The target was ATP synthase subunit delta from Clostridia.

Target sequence: MSNRSLARRYAQALFLSSQEKDMLNEVEAELKMVVKTIEDSEQLAAIINRDVISPDEKKALLVKVFDGKISSQTMNFIKLVLDKRREKYLQEMLVEYTILANTARNMLEAEVRTAAELSPRQEEQLKKSLSDFTGKEVLLKIELDPSLLGGVVIRIGDKVYDGSARQQLQSLKKRLESVHFEGDRGEIAT

Starting binder, a 64-residue minibinder: MNFSLLKKLYKKSKKIFRKYGLSEDDKDYLFFLFVSAIEDSGLSYEELVEILEKAAKEYKKRKQ

In silico complex, binder last:
Amino acid sequence: MSNRSLARRYAQALFLSSQEKDMLNEVEAELKMVVKTIEDSEQLAAIINRDVISPDEKKALLVKVFDGKISSQTMNFIKLVLDKRREKYLQEMLVEYTILANTARNMLEAEVRTAAELSPRQEEQLKKSLSDFTGKEVLLKIELDPSLLGGVVIRIGDKVYDGSARQQLQSLKKRLESVHFEGDRGEIAT
Amino acid sequence: MNFSLLKKLYKKSKKIFRKYGLSEDDKDYLFFLFVSAIEDSGLSYEELVEILEKAAKEYKKRKQ
């Protein structure tokens, strides 16, 4: 069993929990701080890396050092790592977690309201267009809205792109097969 | 264990932990403990779900 495989499993579990709680960035920063603090302190490193010191003693030390400075999410993870005697892999766990968090941060959800169903090709083209525009991998949430007289309304976060989606799609030098966007606007004012 | 299976187990764990009324801190610790314990066991999804349910039940008993 490789150290990378072990570290990846722990990082994946932490990532899933942190992602659900919308704490990916906070946990990353906290884990970085823990790893760096141990690396920068000869006293902490000596205690943490000694096998004769019990997990309970190591946990008590970490509570003294980090209580009030890291979330319970990060603290609970570190306590489990100590209980399993896996603290020597903490740096690699951080590396694997960071890879997962970076991938997730490059994804963006776009809410798309349209008057007519998009074909699979049109969806792929729109996804690619929005990904190129935002610089991120885009997940489409498509909703049919018959009250739109044509065109597309796209919401990304606080921003709404009405009618202007036609211009941005045109900048991709491709036209959608459906021309229902031409001349009409489905607009939601923000 | 691959990441796809782990994601399925995580989703299922939320449903199970809610059934037993575990706190957010307990949910995190128990899920991490479960993942650390199952290793590359070769167990099926159904077998792993059974283990997870038993663990949640026993953990709740110990906490009161």
């Amino acid at each position: 069993m490789s150290n990378r495989s072990l570290a990846r499993r722990y990082a994946q579990a932490l990532f899933l929990s942190s992602q659900e709680k919308d704490m990916l960035n906070e946990v990353e920063a906290e884990l970085k701080m823990v790893v760096k603090t141990i690396e920068d302190s000869e006293q902490l490193a000596a205690i943490i890396n000694r096998d004769v010191i019990s997990p309970d003693e190591k946990k008590a030390l970490l509570v003294k050092v980090f209580d009030g400075k890291i979330s319970s999410q990060t603290m609970n993870f570190i306590k489990l790592v100590l209980d399993k005697r896996r603290e020597k892999y903490l740096q690699e766990m951080l590396v694997e977690y960071t890879i997962l968090a970076n991938t997730a941060r490059n994804m963006l959800e776009a809410e798309v309201r349209t008057a007519a169903e998009l074909s699979p090709r049109q969806e792929e083209q729109l996804k690619k267009s929005l990904s190129d525009f935002t610089g991120k991998e885009v997940l489409l949430k498509i909703e049919l809205d018959p009250s739109l007289l044509g065109g597309v309304v796209i919401r990304i976060g606080d921003k709404v792109y009405d009618g202007s989606a036609r211009q941005q799609l045109q900048s991709l030098k491709k036209r959608l097969e459906s021309v229902h966007f031409e001349g009409d606007r489905g607009e939601i004012a923000t | 264990m691959n990441f796809s299976l782990l994601k399925k187990l995580y989703k299922k764990s939320k449903k199970i932990f809610r059934k037993y009324g575990l706190s957010e801190d307990d949910k995190d610790y128990l899920f991490f403990l479960f993942v650390s314990a199952i290793e590359d066991s070769g167990l099926s999804y159904e077998e792993l779900v059974e283990i997870l349910e038993k663990a949640a039940k026993e953990y709740k008993k110990r906490k009161q």

Every structure and binding call here came from prediction, and none was measured.

## Candidate 1: Glu24 to Tyr

Following the mutation of Glu24 to Tyr in helix 2, the binder was predicted to bind less tightly than its parent, the starting design. Glu24 had formed a salt bridge with the target's Lys21. The tyrosine lay against that lysine and hydrogen-bonded to it, trading a charge pair for a neutral contact. A bulky ring may have been awkward at this polar spot, though the contacts did not settle the cause. The mutation was dropped.

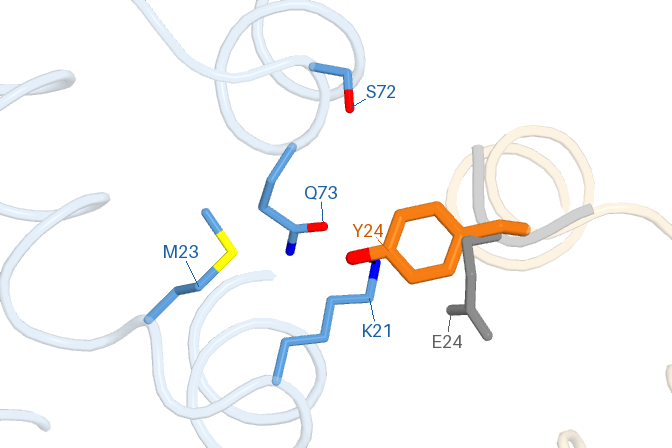
Glu24 to Tyr, with the old side chain in gray, the new one in orange and the target's Lys21, Met23, Ser72 and Gln73 in blue. Throughout, dashed lines are the polar contacts of just the one model drawn; a bond that most other predictions lack is treated as absent in the text.

## Candidate 2: Phe3 to Tyr, Glu24 to Tyr

The way I read the prediction, Phe3 to Tyr in helix 1, together with Glu24 to Tyr, was a loss for binding. In the parent, Phe3 rested on the target's Gln12, Phe15, Leu16 and Leu100, a mostly greasy patch with little obvious use for a hydroxyl. The candidate could not be placed reliably on the target, so I had no new contacts to inspect. Since Tyr24 had already fared worse alone, the loss could not be pinned on Tyr3. Neither was kept.

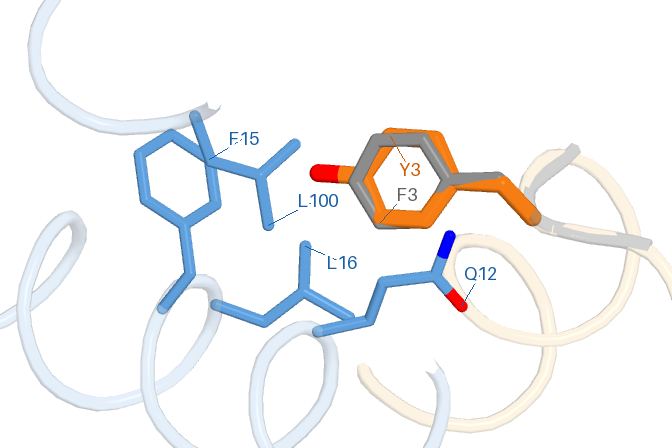
Phe3 to Tyr, shown with the target's Gln12, Phe15, Leu16 and Leu100.

## Candidate 3: Asp28 to Lys

The binder bearing Asp28 to Lys in helix 2 was expected to engage the target far less tightly than the parent did. Asp28 had made a hydrogen bond to the target's Ser17 and a salt bridge to its Lys21. No trustworthy binding arrangement emerged for the mutant. My inference was that reversing the charge put two lysines close together, turning attraction into repulsion. The parent stayed.

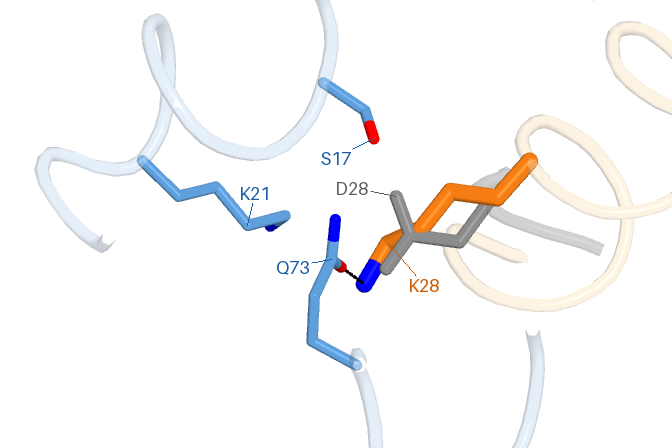
Asp28 to Lys beside the target's Ser17, Lys21 and Gln73.

## Candidate 4: Glu24 to Asp

After Glu24 was changed to Asp, the binder was predicted to hold the target about as tightly as the parent. Aspartate carries the same charge on a side chain one carbon shorter, and it no longer reached the target's Lys21 or any other target residue consistently. The salt bridge therefore looked dispensable, which suggested that the trouble in candidate 1 came from adding tyrosine more than from losing the bridge. Glu24 was retained.

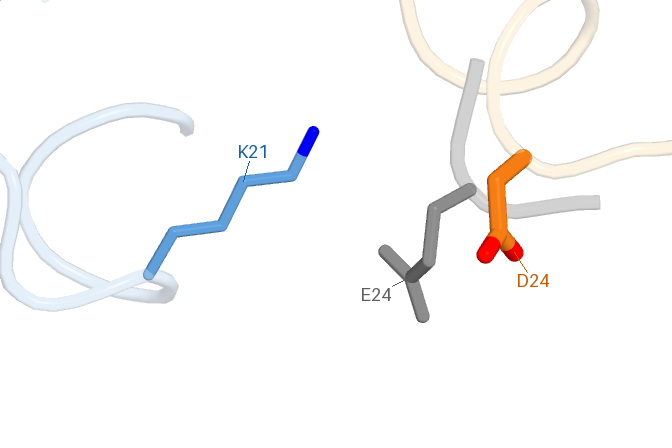
Glu24 to Asp, with the target's Lys21.

## Candidate 5: Phe3 to Asn

As I saw it, Phe3 to Asn was a large loss for predicted binding. It replaced the ring that covered the target's Phe15, Leu16 and Leu100 with a small polar amide, and the resulting complex was too uncertain to interpret. Asparagine offers little nonpolar surface to bury against such residues, so I took Phe3 to be a hydrophobic anchor. The mutation was discarded.

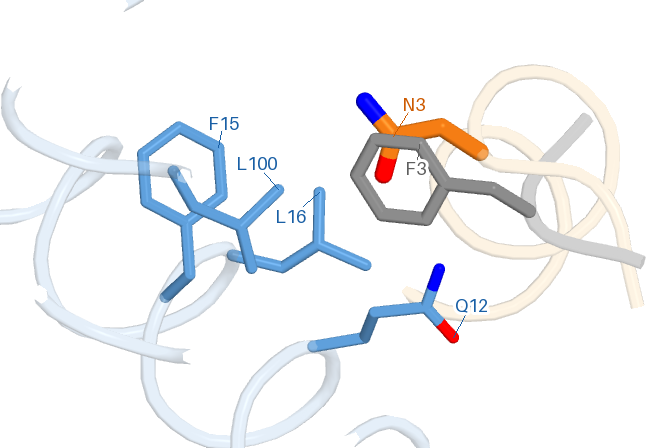
Phe3 to Asn, alongside the target's Gln12, Phe15, Leu16 and Leu100.

## Candidate 6: Asp25 to Tyr, Glu39 to Tyr

With Asp25 to Tyr in helix 2 and Glu39 to Tyr in a loop, the binder was computed to engage the target much less tightly than the parent. Asp25 had hydrogen-bonded to the target's Ser72, while Glu39 only grazed its Arg9. The model found no dependable placement for the double mutant. Two acids near positively charged target residues had become large neutral rings, so crowding or lost attraction could have been responsible, at either position. Both mutations were dropped.

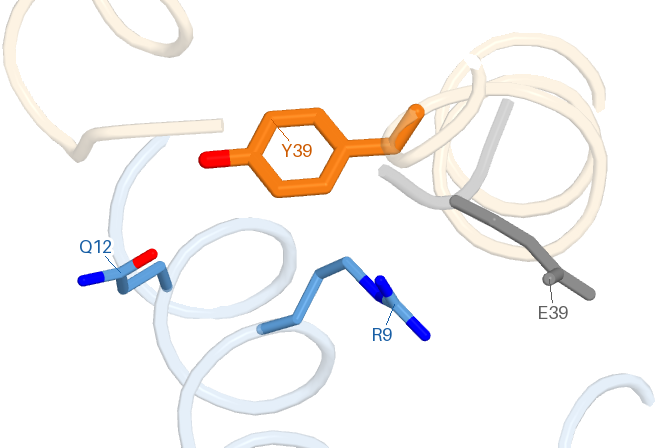
Glu39 to Tyr, with the variant laid onto the parent's pose and the target's Arg9 and Gln12 drawn.

## Candidate 7: Asp25 to Asn, Phe32 to Tyr

Following Asp25 to Asn and Phe32 to Tyr, both in helix 2, the binder was expected to bind about as tightly as the parent. Asn25 preserved the hydrogen bond to the target's Ser72, which an amide can make without a charge. Tyr32 occupied the same site as the phenylalanine, among the target's Ala13, Leu14, Ser17, Phe77 and Leu80, and its hydroxyl found no new partner. The binder's Met1 also came to rest against the target's Arg9. These conservative swaps seemed tolerated, but neither was carried forward.

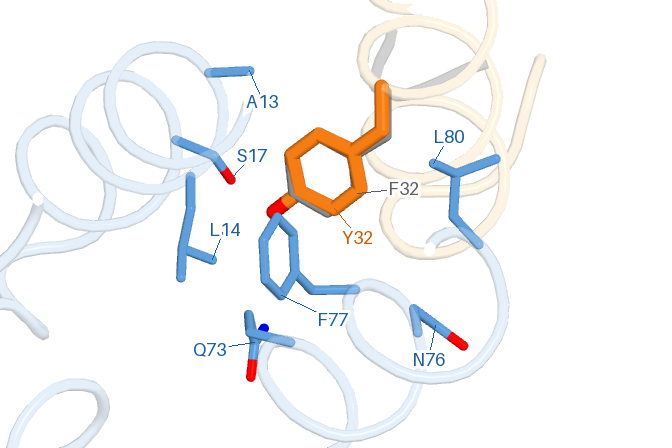
Phe32 to Tyr among the target's Ala13, Leu14, Ser17, Gln73, Asn76, Phe77 and Leu80.

## Candidate 8: Leu6 to Phe

To my eye, Leu6 to Phe in helix 1 was a non-event for predicted binding. Leu6 had touched the target's Gln12 and Leu16, and the larger ring reached Arg9 and Ala13 as well. The backbone of the binder's Met1 also gained a hydrogen bond to that arginine.

Elsewhere, however, the binder's Tyr10 and Lys14 stopped packing against the target's Glu20, and its Tyr29 lost a hydrogen bond to the target's Asp83. The gains and losses may simply have canceled, which is why a mutation has to be judged across the whole interface. Leu6 stayed.

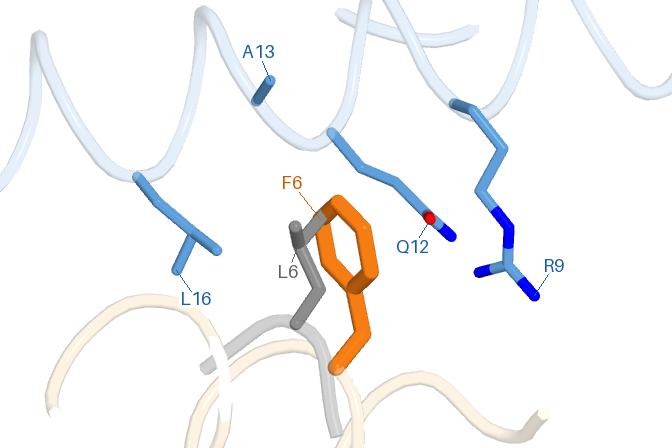
Leu6 to Phe, with the target's Arg9, Gln12, Ala13 and Leu16.

## Candidate 9: Phe32 to Trp

The binder bearing Phe32 to Trp was predicted to engage the target far more tightly than the parent did. Tryptophan kept the phenylalanine's contacts with the target's Ala13, Leu14, Ser17, Phe77 and Leu80, and extended to Gln73 and Asn76. It also hydrogen-bonded to Ser17 and to the backbone of Ala13. In exchange, the binder's Asp28 gave up its hydrogen bond to the target's Ser17, and its Ser36 lost contact with the target's Lys84.

An indole offers both a broad nonpolar face and an NH donor. I inferred that it filled this site and met its polar groups better than either Phe or Tyr had. This candidate became the parent.

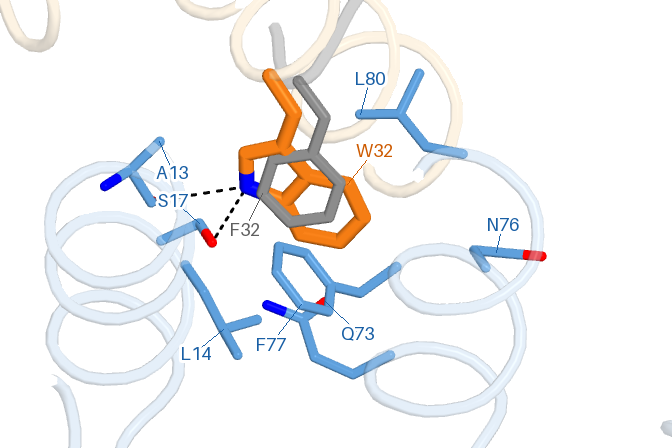
Phe32 to Trp, surrounded by the target's Ala13, Leu14, Ser17, Gln73, Asn76, Phe77 and Leu80.

## Candidate 10: Phe3 to Tyr, Tyr10 to Arg

Once Phe3 to Tyr and Tyr10 to Arg were made in helix 1, the binder was expected to bind less tightly than its Trp32 parent. Tyr3 still met the target's Gln12 and Leu16 but no longer reached Phe15 or Leu100. Arg10 kept the old ring's contacts with the target's Leu16, Ser17 and Glu20, and added a salt bridge to Glu20. The poorer hydrophobic fit at position 3 may have outweighed that bridge, or arginine may have been a poor substitute for a ring. The pair did not separate these possibilities, and it was dropped.

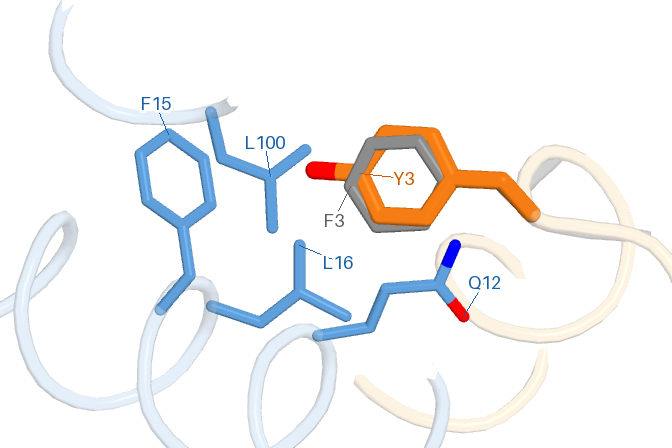
Phe3 to Tyr, with the target's Gln12, Phe15, Leu16 and Leu100.

## Candidate 11: Tyr10 to Met, Tyr29 to Lys

My reading was that Tyr10 to Met, combined with Tyr29 to Lys in helix 2, was a heavy loss for computed binding. The binder's Tyr10 had covered the target's Leu16, Ser17 and Glu20, while Tyr29 lay on the target's Leu80 and hydrogen-bonded to its Asp83. Lysine might in principle have paired with Asp83, but no convincing complex appeared. Swapping a rigid ring for a flexible chain on both helices plausibly removed too much packing, though I could not divide the blame. Neither mutation was kept.

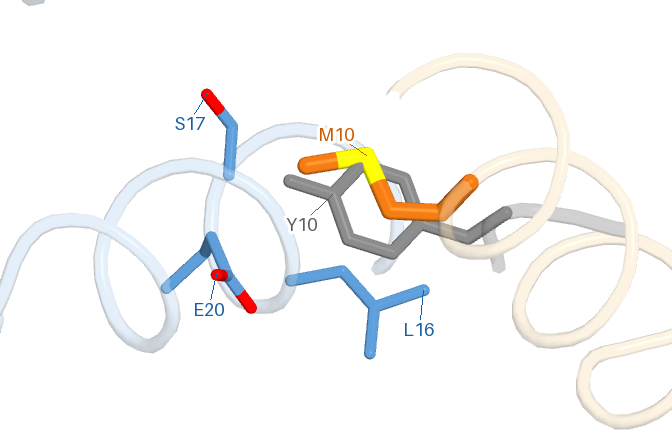
Tyr10 to Met near the target's Leu16, Ser17 and Glu20.

## Candidate 12: Tyr10 to Ser

The binder carrying Tyr10 to Ser was modeled as engaging the target less tightly than the parent did. Where tyrosine had spanned the target's Leu16, Ser17 and Glu20, serine merely brushed Leu16. Both residues have a hydroxyl, so this single mutation pointed to the ring's size and reach as what mattered. The parent was unchanged.

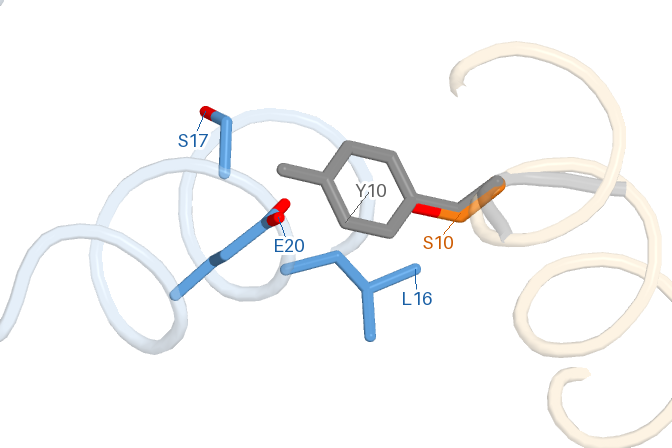
Tyr10 to Ser, with the target's Leu16, Ser17 and Glu20.

## Candidate 13: Asp40 to Asn

Following Asp40 to Asn in a binder loop, binding was predicted to be weaker than the parent's. Asp40 had made only glancing contact with the target's Met1 and Arg9, and Asn40 kept just the touch on Met1. Losing a negative charge near the arginine might have mattered, but such faint contacts did not really explain the result. Asp40 stayed.

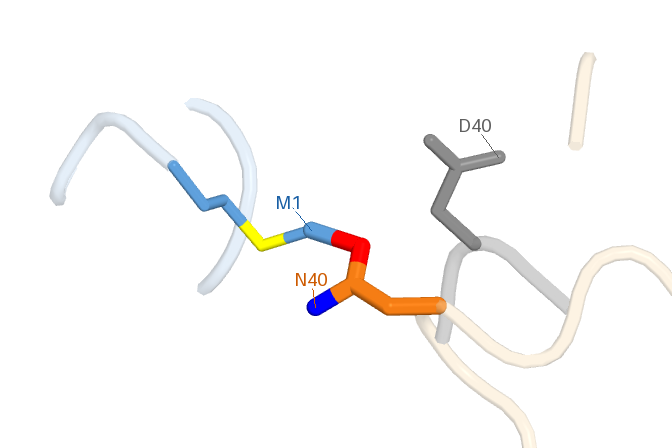
Asp40 to Asn, shown with the target's Met1.

## Candidate 14: Tyr10 to Phe, Lys27 to Gln

The way I saw it, Tyr10 to Phe, together with Lys27 to Gln in helix 2, was a gain for predicted binding. Phe10 lay against the target's Leu16, Ser17 and Glu20 just as the tyrosine had, so the hydroxyl appeared unnecessary. Neither Lys27 nor Gln27 held a lasting contact with the target. The one new feature was an unfavorable-looking approach of the binder's Glu24 to the target's Glu20, both negative.

The contacts thus left the gain unexplained. A more hydrophobic ring could have helped, as could less positive charge on helix 2, but neither mutation was tried alone. Both went into the new parent.

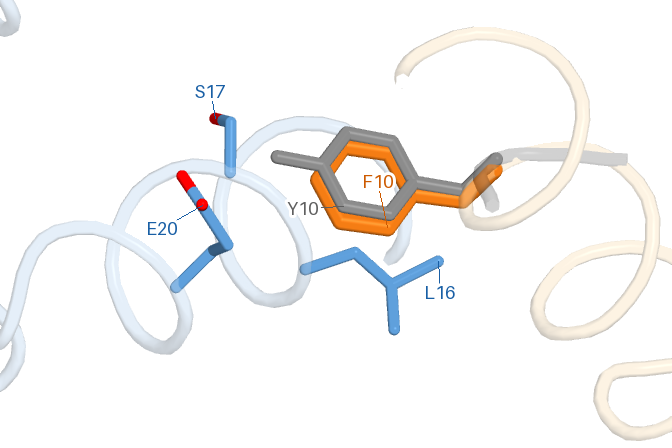
Tyr10 to Phe beside the target's Leu16, Ser17 and Glu20.

## Candidate 15: Asp28 to Asn, Leu48 to Tyr

The binder bearing Asp28 to Asn, plus Leu48 to Tyr in helix 3, was predicted to engage the target about as tightly as the parent did. Asn28 stayed against the target's Ser17 and exchanged the salt bridge with Lys21 for a hydrogen bond to Gln73. Position 48 had no consistent partner on the target before or after. The binder's Glu24 moved against the target's Lys21, while its Asp25 lost the hydrogen bond to the target's Ser72. Set beside candidate 3, this suggested that position 28 tolerated a neutral amide much better than a positive charge. The parent was retained.

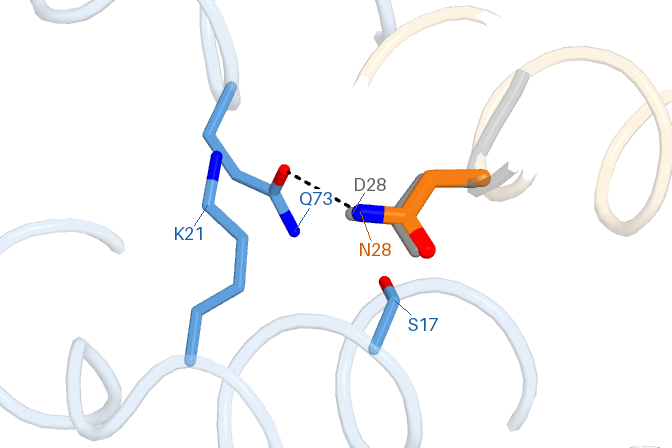
Asp28 to Asn, with the target's Ser17, Lys21 and Gln73.

## The final design

The best design was candidate 14, which carried Tyr10 to Phe, Lys27 to Gln and Phe32 to Trp. Its interface was modeled with confidence, and it was predicted to bind far more tightly than the starting design.

Final sequence: MNFSLLKKLFKKSKKIFRKYGLSEDDQDYLFWLFVSAIEDSGLSYEELVEILEKAAKEYKKRKQ

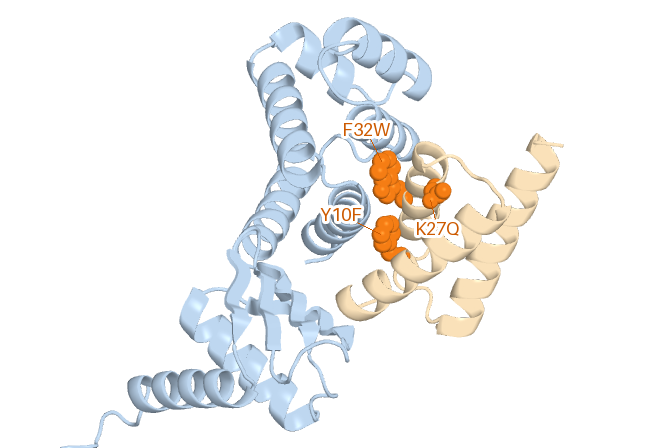
The whole final complex, with the target in pale blue, the binder in pale orange and the side chains that differ from the start as orange spheres.

## What the target wanted

The predictions favored aromatic anchors on the binder's first two helices. The clearest preference was for Trp at position 32, where it filled the site lined by the target's Ala13, Leu14, Phe77 and Leu80 and made hydrogen bonds there too. Position 3 did best with Phe against the target's Phe15, Leu16 and Leu100, and position 10 with a ring across its Leu16, Ser17 and Glu20. The binder's Tyr29, on the target's Leu80 and Asp83, looked worth keeping, although it was never changed alone.

Around these anchors, the predictions favored acids or small amides at binder positions 25 and 28, near the target's Lys21, Ser72 and Gln73, and an acid at positions 24 and 40. Individual salt bridges seemed less important than the rings. The changes to avoid were small polar residues at positions 3 and 10, a positive charge at 28, tyrosine at 24, and tyrosines at 25 and 39 together.